# Designing a nanobody against an HNH endonuclease

Target sequence: MNKTNRHGLSRSVPADVKREVRQRCGFGCVICGFAFYEYEHFAPDYVDATEHDPKGMTLLCSQCNQKRARGRLSAHSVALANANPKCLERGFASEMFDFHSDPIEIVFAGVTFYNCKHLIVVNERPILSVEPSLGGDSPVMLSGIFCDSVGRETLYITENEWSVDADYWDVDCEGPRITIRSAPRQITLVLRLNSPKGIVIERIDMLFEGVRFIGNKDELKFSFDGIHWRKWIGCSVENCMIGIAISSSHVAANDSIYELEV

Starting nanobody, numbered sequentially: QVQLQESGGGLVQAGGSLRLSCAAAGRTFGDYVIGWFRQAPGKEREFVGTMRWRSGSTYYADSVKGRFIISRDNAKNTVYLQMNSLKPEDTAVYYCAADLYFARLTGEYDYWGQGTQVTVSS

Predicted structure:
Amino acid sequence: MNKTNRHGLSRSVPADVKREVRQRCGFGCVICGFAFYEYEHFAPDYVDATEHDPKGMTLLCSQCNQKRARGRLSAHSVALANANPKCLERGFASEMFDFHSDPIEIVFAGVTFYNCKHLIVVNERPILSVEPSLGGDSPVMLSGIFCDSVGRETLYITENEWSVDADYWDVDCEGPRITIRSAPRQITLVLRLNSPKGIVIERIDMLFEGVRFIGNKDELKFSFDGIHWRKWIGCSVENCMIGIAISSSHVAANDSIYELEV
Amino acid sequence: QVQLQESGGGLVQAGGSLRLSCAAAGRTFGDYVIGWFRQAPGKEREFVGTMRWRSGSTYYADSVKGRFIISRDNAKNTVYLQMNSLKPEDTAVYYCAADLYFARLTGEYDYWGQGTQVTVSS
């Protein structure tokens, strides 16, 4: 069985080459902008390639890749799209969450939410919210926002469609995980799809409304000042209009919802 | 910071059409909501319609549904309000507003334009 092309090149693409291709393409298919794609040689095609040159590679979703395989999409057309990627043109890459459970299960680091309309609210701004779908045929509707550790917005959710800025440092969509990095080895979000039940935030390091959130699979903690922390370990929140409410007033004197040890 | 500037207001006869523009300057990225509001003399500010930037989803007040259309031009970072079949009761100062973060529970917008006058004569 042939595990290499005619020039001895392995199909395995080095991680640094993959990152360069993702960054140049805006984290989605260059034609349709879907954040569900494969790394594809186009100049030259893989069978003729002697190296994994990121300049001769691009991102194509499964549909566009099949069109290439069936002769319905030329390498020339891919090169044109690679020169002006859809995600860079529109400013973002996106895809849909698939929810069909009632209630959906949202695991936010060490905290699991069921039947909550607003999961975590900071200064009257929700991080995540769940609404019933109007229309009867649709699943529930998730909306939300995530930020990096300095408060820059990174991932948005609107009516179950998630999107990421095409000019962020790195967004990697591998398997069921979306991984957002602000720099080498600096993860700000790991979101795992758990379709059709919900989603799992496996890692988070964000600043939102002046509140620092740090979480992993076992715990979620937050701080107003980076020194005093409140945390939750392996608990659940159910049947609330607002699951967790945090006031991040710039003084502990305005602490009507949550208090932190100062 | 985002700065919003409305333009395109003026005087129009009933049954006519007018297109308002809302140009955004400064921070122009991310997913945000642009809302159109109007205020007639002696009345409270009234919701007209919204568009979510990335999805393009729109929602309209019942009083303008079917007559007003919100659209956008990505290259100019501009949102439009196409107003058709105008009535005298559409006379107002029209404002655009933006919410650059996930909407507050209170429904308040973070940034407002200065407004543009629309007058519909009988």

Every structure and every effect on binding here comes from computation, not experiment.

## 1. L105E

Problem: How does L105E, in CDR3, stack up against the starting design on predicted binding?

Solution: Far behind. Leu105 rests against the target's His118, Val121, Glu124 and Pro126, with a backbone-to-backbone hydrogen bond to Glu124. The variant cannot be placed reliably; a carboxylate probably suits neither the nonpolar surface nor its acidic neighbor.

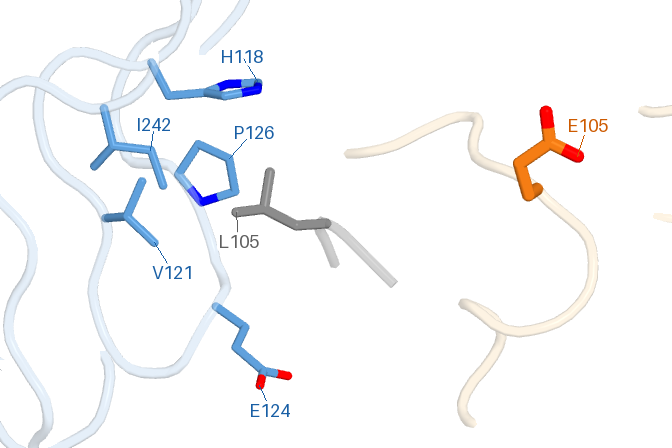
L105E, overlaid on the earlier pose near His118, Val121, Glu124 and Pro126, with the old side chain gray, the new orange and target residues blue. Dashes in these pictures mark polar contacts in a single prediction; the description keeps to bonds found in a majority of the models.

## 2. R54K and Y101E

Problem: Do R54K (CDR2) and Y101E (CDR3) sacrifice predicted binding strength?

Solution: Yes, heavily. Arg54 lies against the target's Phe92 and Tyr156, hydrogen-bonds to Ser163 and forms a salt bridge with Asp165. Tyr101 contacts the target's Arg125 and Glu153. The variant's pose is uncertain, and either replacement could be responsible.

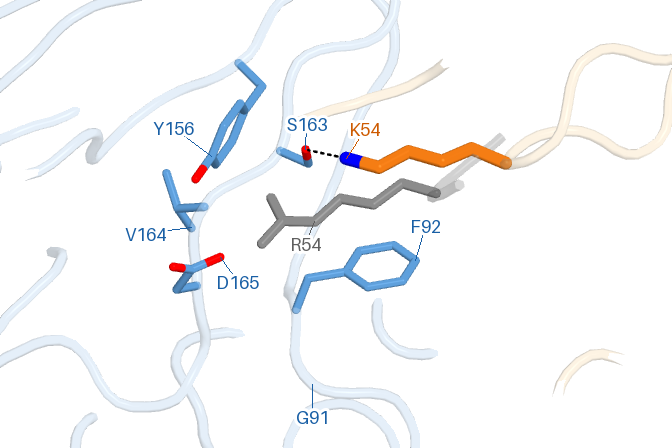
R54K near Phe92, Tyr156, Ser163 and Asp165.

## 3. L100E

Problem: Is the predicted effect of L100E, in CDR3, enhancing, neutral or detrimental?

Solution: Detrimental. Leu100 only grazes the target's Glu153. No dependable pose emerges, but repulsion between the two glutamates is plausible.

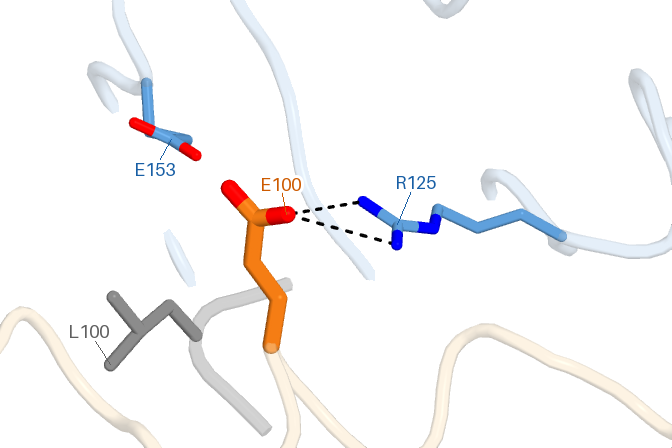
L100E near Arg125 and Glu153.

## 4. R104E

Problem: Where does R104E, in CDR3, stand against the starting design in predicted binding?

Solution: Far behind. Arg104 leans on the target's Arg125 despite their shared charge, so charge reversal looks attractive. Yet the variant has no trustworthy pose, and the starting contacts do not explain the loss.

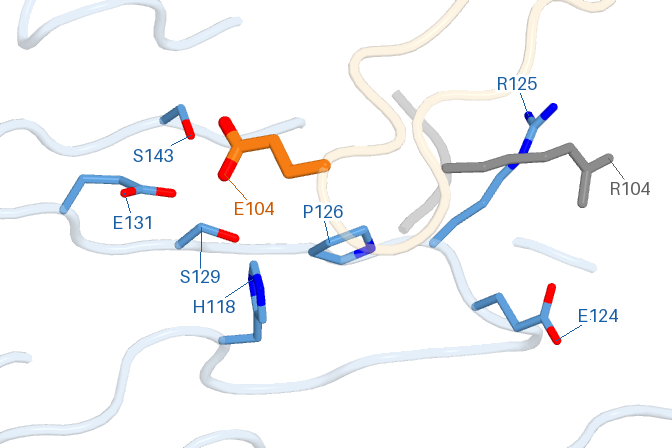
R104E, overlaid on the earlier pose near Glu124, Arg125 and Pro126.

## 5. R104I

Problem: Does R104I give up predicted binding strength?

Solution: Yes, a great deal. Isoleucine removes the like charge beside the target's Arg125, but the pose is again uncertain. Arginine apparently supplies something both substitutes lack, perhaps reach or hydrogen-bond donors.

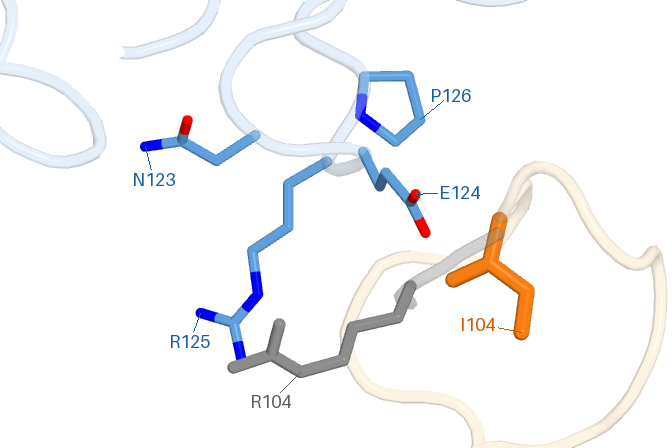
R104I near Asn123, Glu124 and Arg125.

## 6. G30N and F102W

Problem: How would you classify G30N (CDR1) with F102W (CDR3) for predicted affinity?

Solution: Strongly detrimental. Gly30 skims the target's Tyr156 and Asp165, while Phe102 sits on Pro126, Ser143 and Gly144. The variant finds no convincing placement. Tryptophan may be too bulky, though losing glycine's flexibility could also matter.

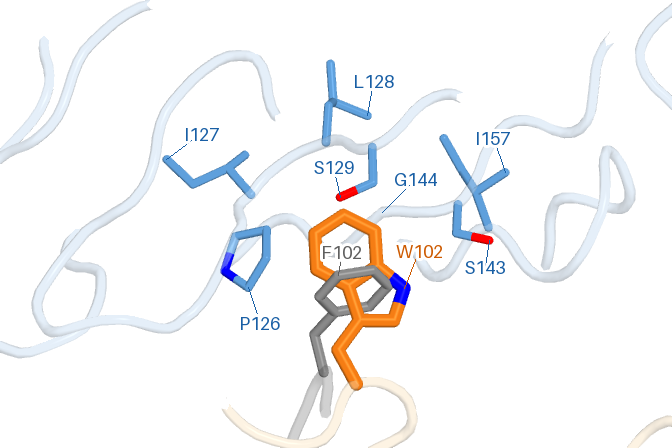
F102W near Pro126, Ser143 and Gly144.

## 7. L100Y and T106S

Problem: How do L100Y and T106S, both in CDR3, compare with the starting design on predicted binding?

Solution: They come out ahead, and this variant becomes the current lead. Where leucine made little contact, Tyr100 meets the target's Arg125, Ile145, Glu153, Tyr156 and Phe208, and hydrogen-bonds to Glu153. Ser106, like threonine, just brushes the target's Glu124.

Elsewhere, the binder's Tyr32 gains a hydrogen bond to Glu153, Tyr101 trades Arg125 for Thr158, Leu105 leaves Val121, and Asp110 nears the like-charged Glu209. The contacts point toward Tyr100, but the two replacements are not separated.

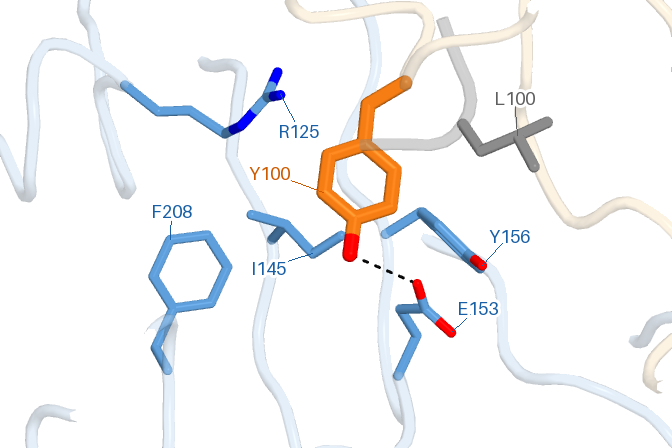
L100Y among Arg125, Ile145, Glu153, Tyr156 and Phe208.

## 8. R54K

Problem: Does R54K alone sacrifice the current lead's predicted binding strength?

Solution: Yes, severely. Arg54 engages the target's Phe92, Ser163 and Asp165, whereas the lysine variant cannot be positioned reliably. Positive charge seems insufficient: arginine's flat guanidinium can lie against a ring while donating hydrogen bonds in several directions.

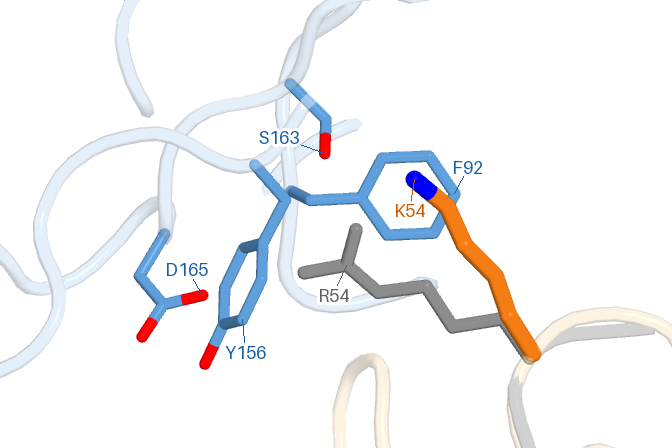
R54K, overlaid on the earlier pose near Phe92, Ser163 and Asp165.

## 9. F102L

Problem: Is F102L expected to enhance affinity, leave it alone or harm it?

Solution: Enhance it, and the replacement joins the current lead. Leu102 keeps phenylalanine's backbone hydrogen bond to the target's Arg125 and its contacts with Pro126, Leu128, Ser129, Ser143 and Gly144, and adds Ile145. The binder's Arg52, in CDR2, also gains a salt bridge with Glu161. A smaller, branched side chain may settle better here.

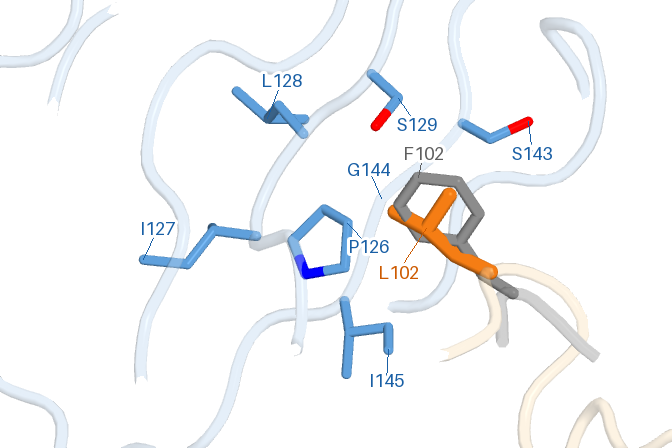
F102L near Pro126, Leu128, Ser143, Gly144 and Ile145.

## 10. G30K and L105A

Problem: How do G30K and L105A stack up against the current lead on predicted binding?

Solution: Far behind, with an unresolved pose. Gly30 hardly reaches the target's Tyr156, while Leu105 covers His118, Val121, Glu124 and Pro126. Alanine is probably too short to cover that patch, but the lysine may contribute to the loss.

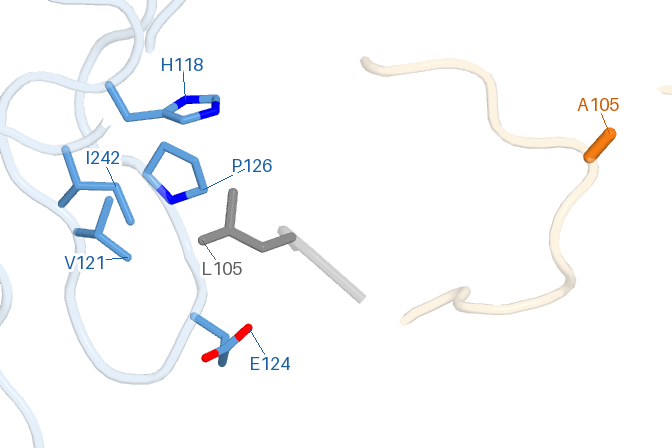
L105A, overlaid on the earlier pose near His118, Val121, Glu124 and Pro126.

## 11. Y100F

Problem: Does Y100F cost any predicted binding strength?

Solution: Yes, a large amount. Phe100 still touches the target's Arg125 and Glu153, but loses Ile145, Tyr156 and the hydrogen bond to Glu153. The binder's Arg52 also releases Glu161, and its Tyr101 releases Glu159. Only a hydroxyl is removed, suggesting that it anchors the ring and the surrounding loop.

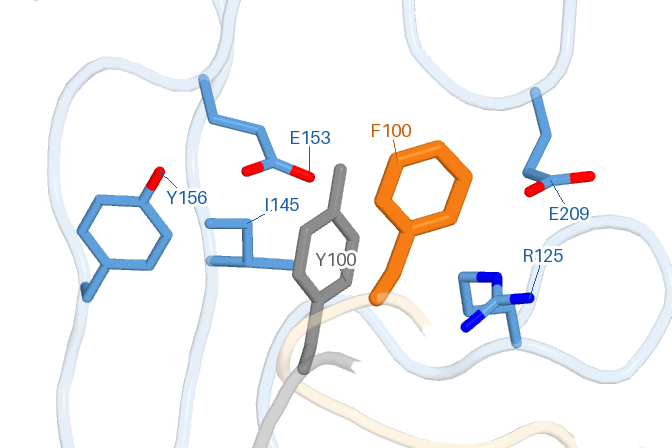
Y100F near Arg125, Ile145, Glu153 and Tyr156.

## 12. D31I and L102F

Problem: Are D31I (CDR1) and L102F together enhancing, neutral or detrimental to predicted affinity?

Solution: Strongly detrimental. Asp31 contacts the target's Tyr156 and hydrogen-bonds to Thr158; isoleucine merely grazes Thr158. Phe102 retains only the target's Pro126 and Ser129.

The pose shifts: the binder's Arg27 and Phe29 pick up Tyr156 and Phe92 respectively, while Arg52 loses Thr158 and Glu161, and Arg54 loses Phe92. Phenylalanine already trails leucine in trial 9, so the share due to D31I is unknown.

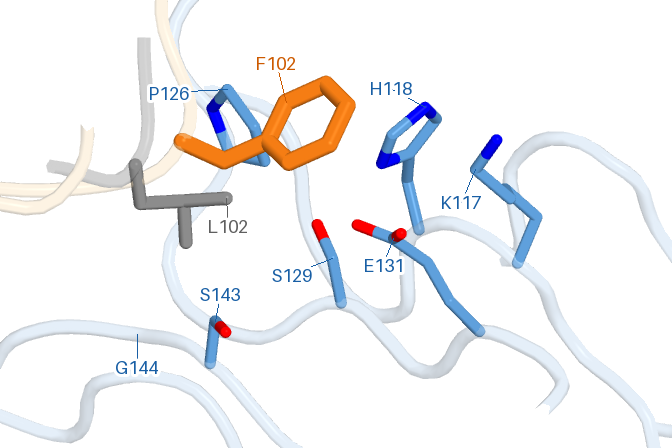
L102F near Pro126, Ser129, Ser143 and Gly144.

## 13. Y32W

Problem: Where does Y32W, in CDR1, fall relative to the current lead on predicted binding?

Solution: Ahead, so it is carried forward. Tyr32 hydrogen-bonds to the target's Glu153; Trp32 instead lies against Tyr156 and hydrogen-bonds to it. The broader ring seems to outweigh two losses, the binder's Arg52 bridge to Glu161 and its Leu102 contact with Leu128.

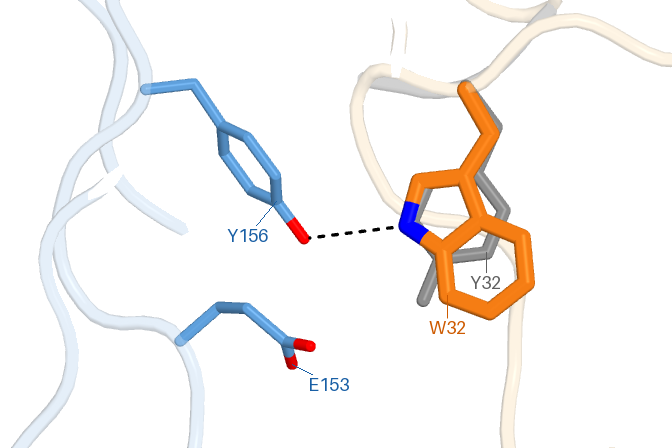
Y32W near Glu153 and Tyr156.

## 14. R54L

Problem: Is predicted binding strength sacrificed by R54L?

Solution: Yes, greatly. Leu54 keeps the target's Phe92 but loses Tyr156, the Ser163 hydrogen bond and the Asp165 salt bridge. The binder's Trp32 also stops packing against Tyr156. Taken with lysine, this suggests the site needs both arginine's shape and its charge.

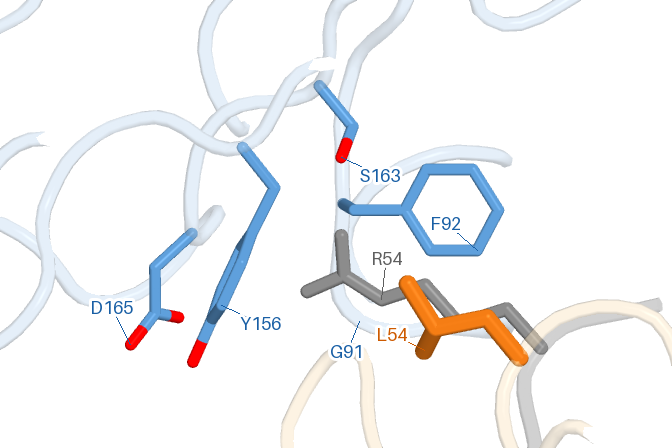
R54L near Phe92, Tyr156, Ser163 and Asp165.

## 15. Y100M

Problem: How should the predicted effect of Y100M on affinity be classified?

Solution: Strongly detrimental. Tyr100 contacts the target's Arg125 and Ile145 and hydrogen-bonds to Glu153; methionine only skims Glu153 and Tyr156. The binder's Trp32 loses its hold on Tyr156, and Tyr101 its packing on Glu159. A flexible chain apparently cannot replace the rigid, hydroxyl-tipped ring.

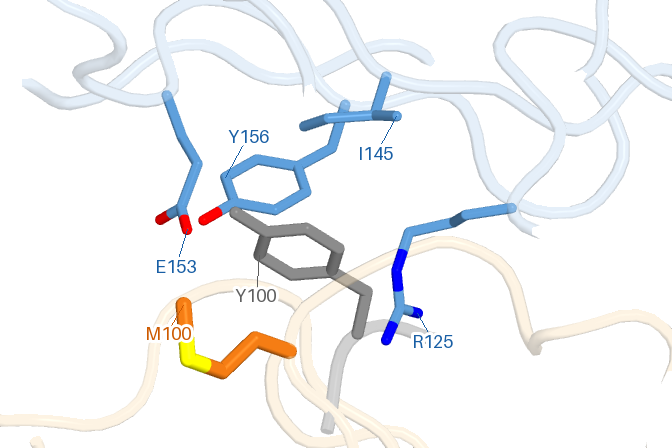
Y100M near Arg125, Ile145, Glu153 and Tyr156.

## 16. Y100I

Problem: How does Y100I measure up to the current lead on predicted binding?

Solution: Far behind. Ile100 touches only the target's Glu153, without a hydrogen bond. The binder's Tyr101 gains Ile145 but abandons Thr158 and Glu159. Again, nonpolar bulk seems a poor substitute for tyrosine.

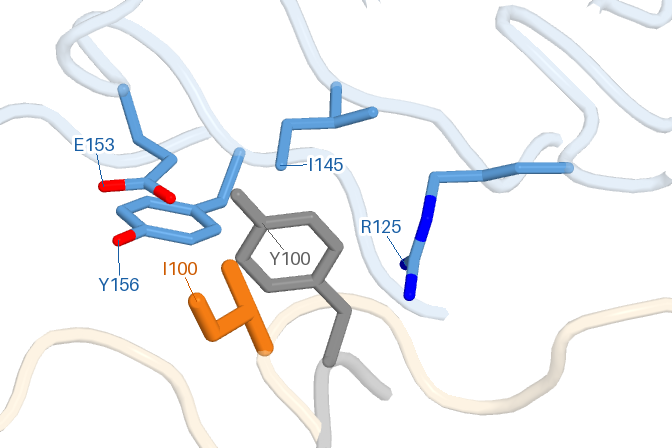
Y100I near Arg125, Ile145 and Glu153.

## What this target wants from a binder

The best design comes from trial 13 and carries Y32W, L100Y, F102L and T106S. Its modelled interface is confident, and its predicted binding is far better than the starting design's.

Final sequence: QVQLQESGGGLVQAGGSLRLSCAAAGRTFGDWVIGWFRQAPGKEREFVGTMRWRSGSTYYADSVKGRFIISRDNAKNTVYLQMNSLKPEDTAVYYCAADYYLARLSGEYDYWGQGTQVTVSS

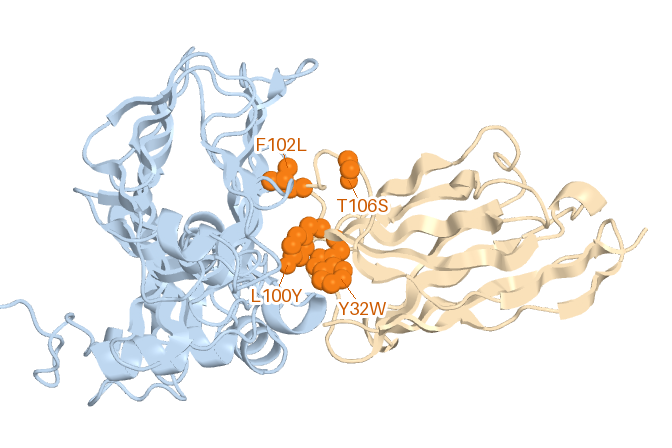
The final complex, with the target pale blue, the binder pale orange and the changed side chains as orange spheres.

In CDR3, the predictions favor tyrosine at 100, with its ring against the target's Arg125 and Ile145 and its hydroxyl bonded to Glu153. They favor leucine at 102, beside the target's Pro126 and strand residues Ser143 to Ile145, and at 105, over His118 and Pro126.

Arginine is preferred at binder position 104, where the final model shows a salt bridge to the target's Glu209 and a hydrogen bond to the Asn123 backbone, possibly offsetting the nearby like charge. The binder's Asp99 and Asp110 both pair with the target's Arg125.

In the other loops, the predictions favor tryptophan at 32, against the target's Tyr156, and arginine at 54, spanning Phe92, Ser163 and Asp165.

They disfavor glutamate at binder positions 100, 104 and 105, nonpolar substitutes for Tyr100, a return to phenylalanine at 102, isoleucine at 104, and lysine or leucine at 54. Positions 30, 31, 101 and 106 change only in pairs, so their preferences remain open.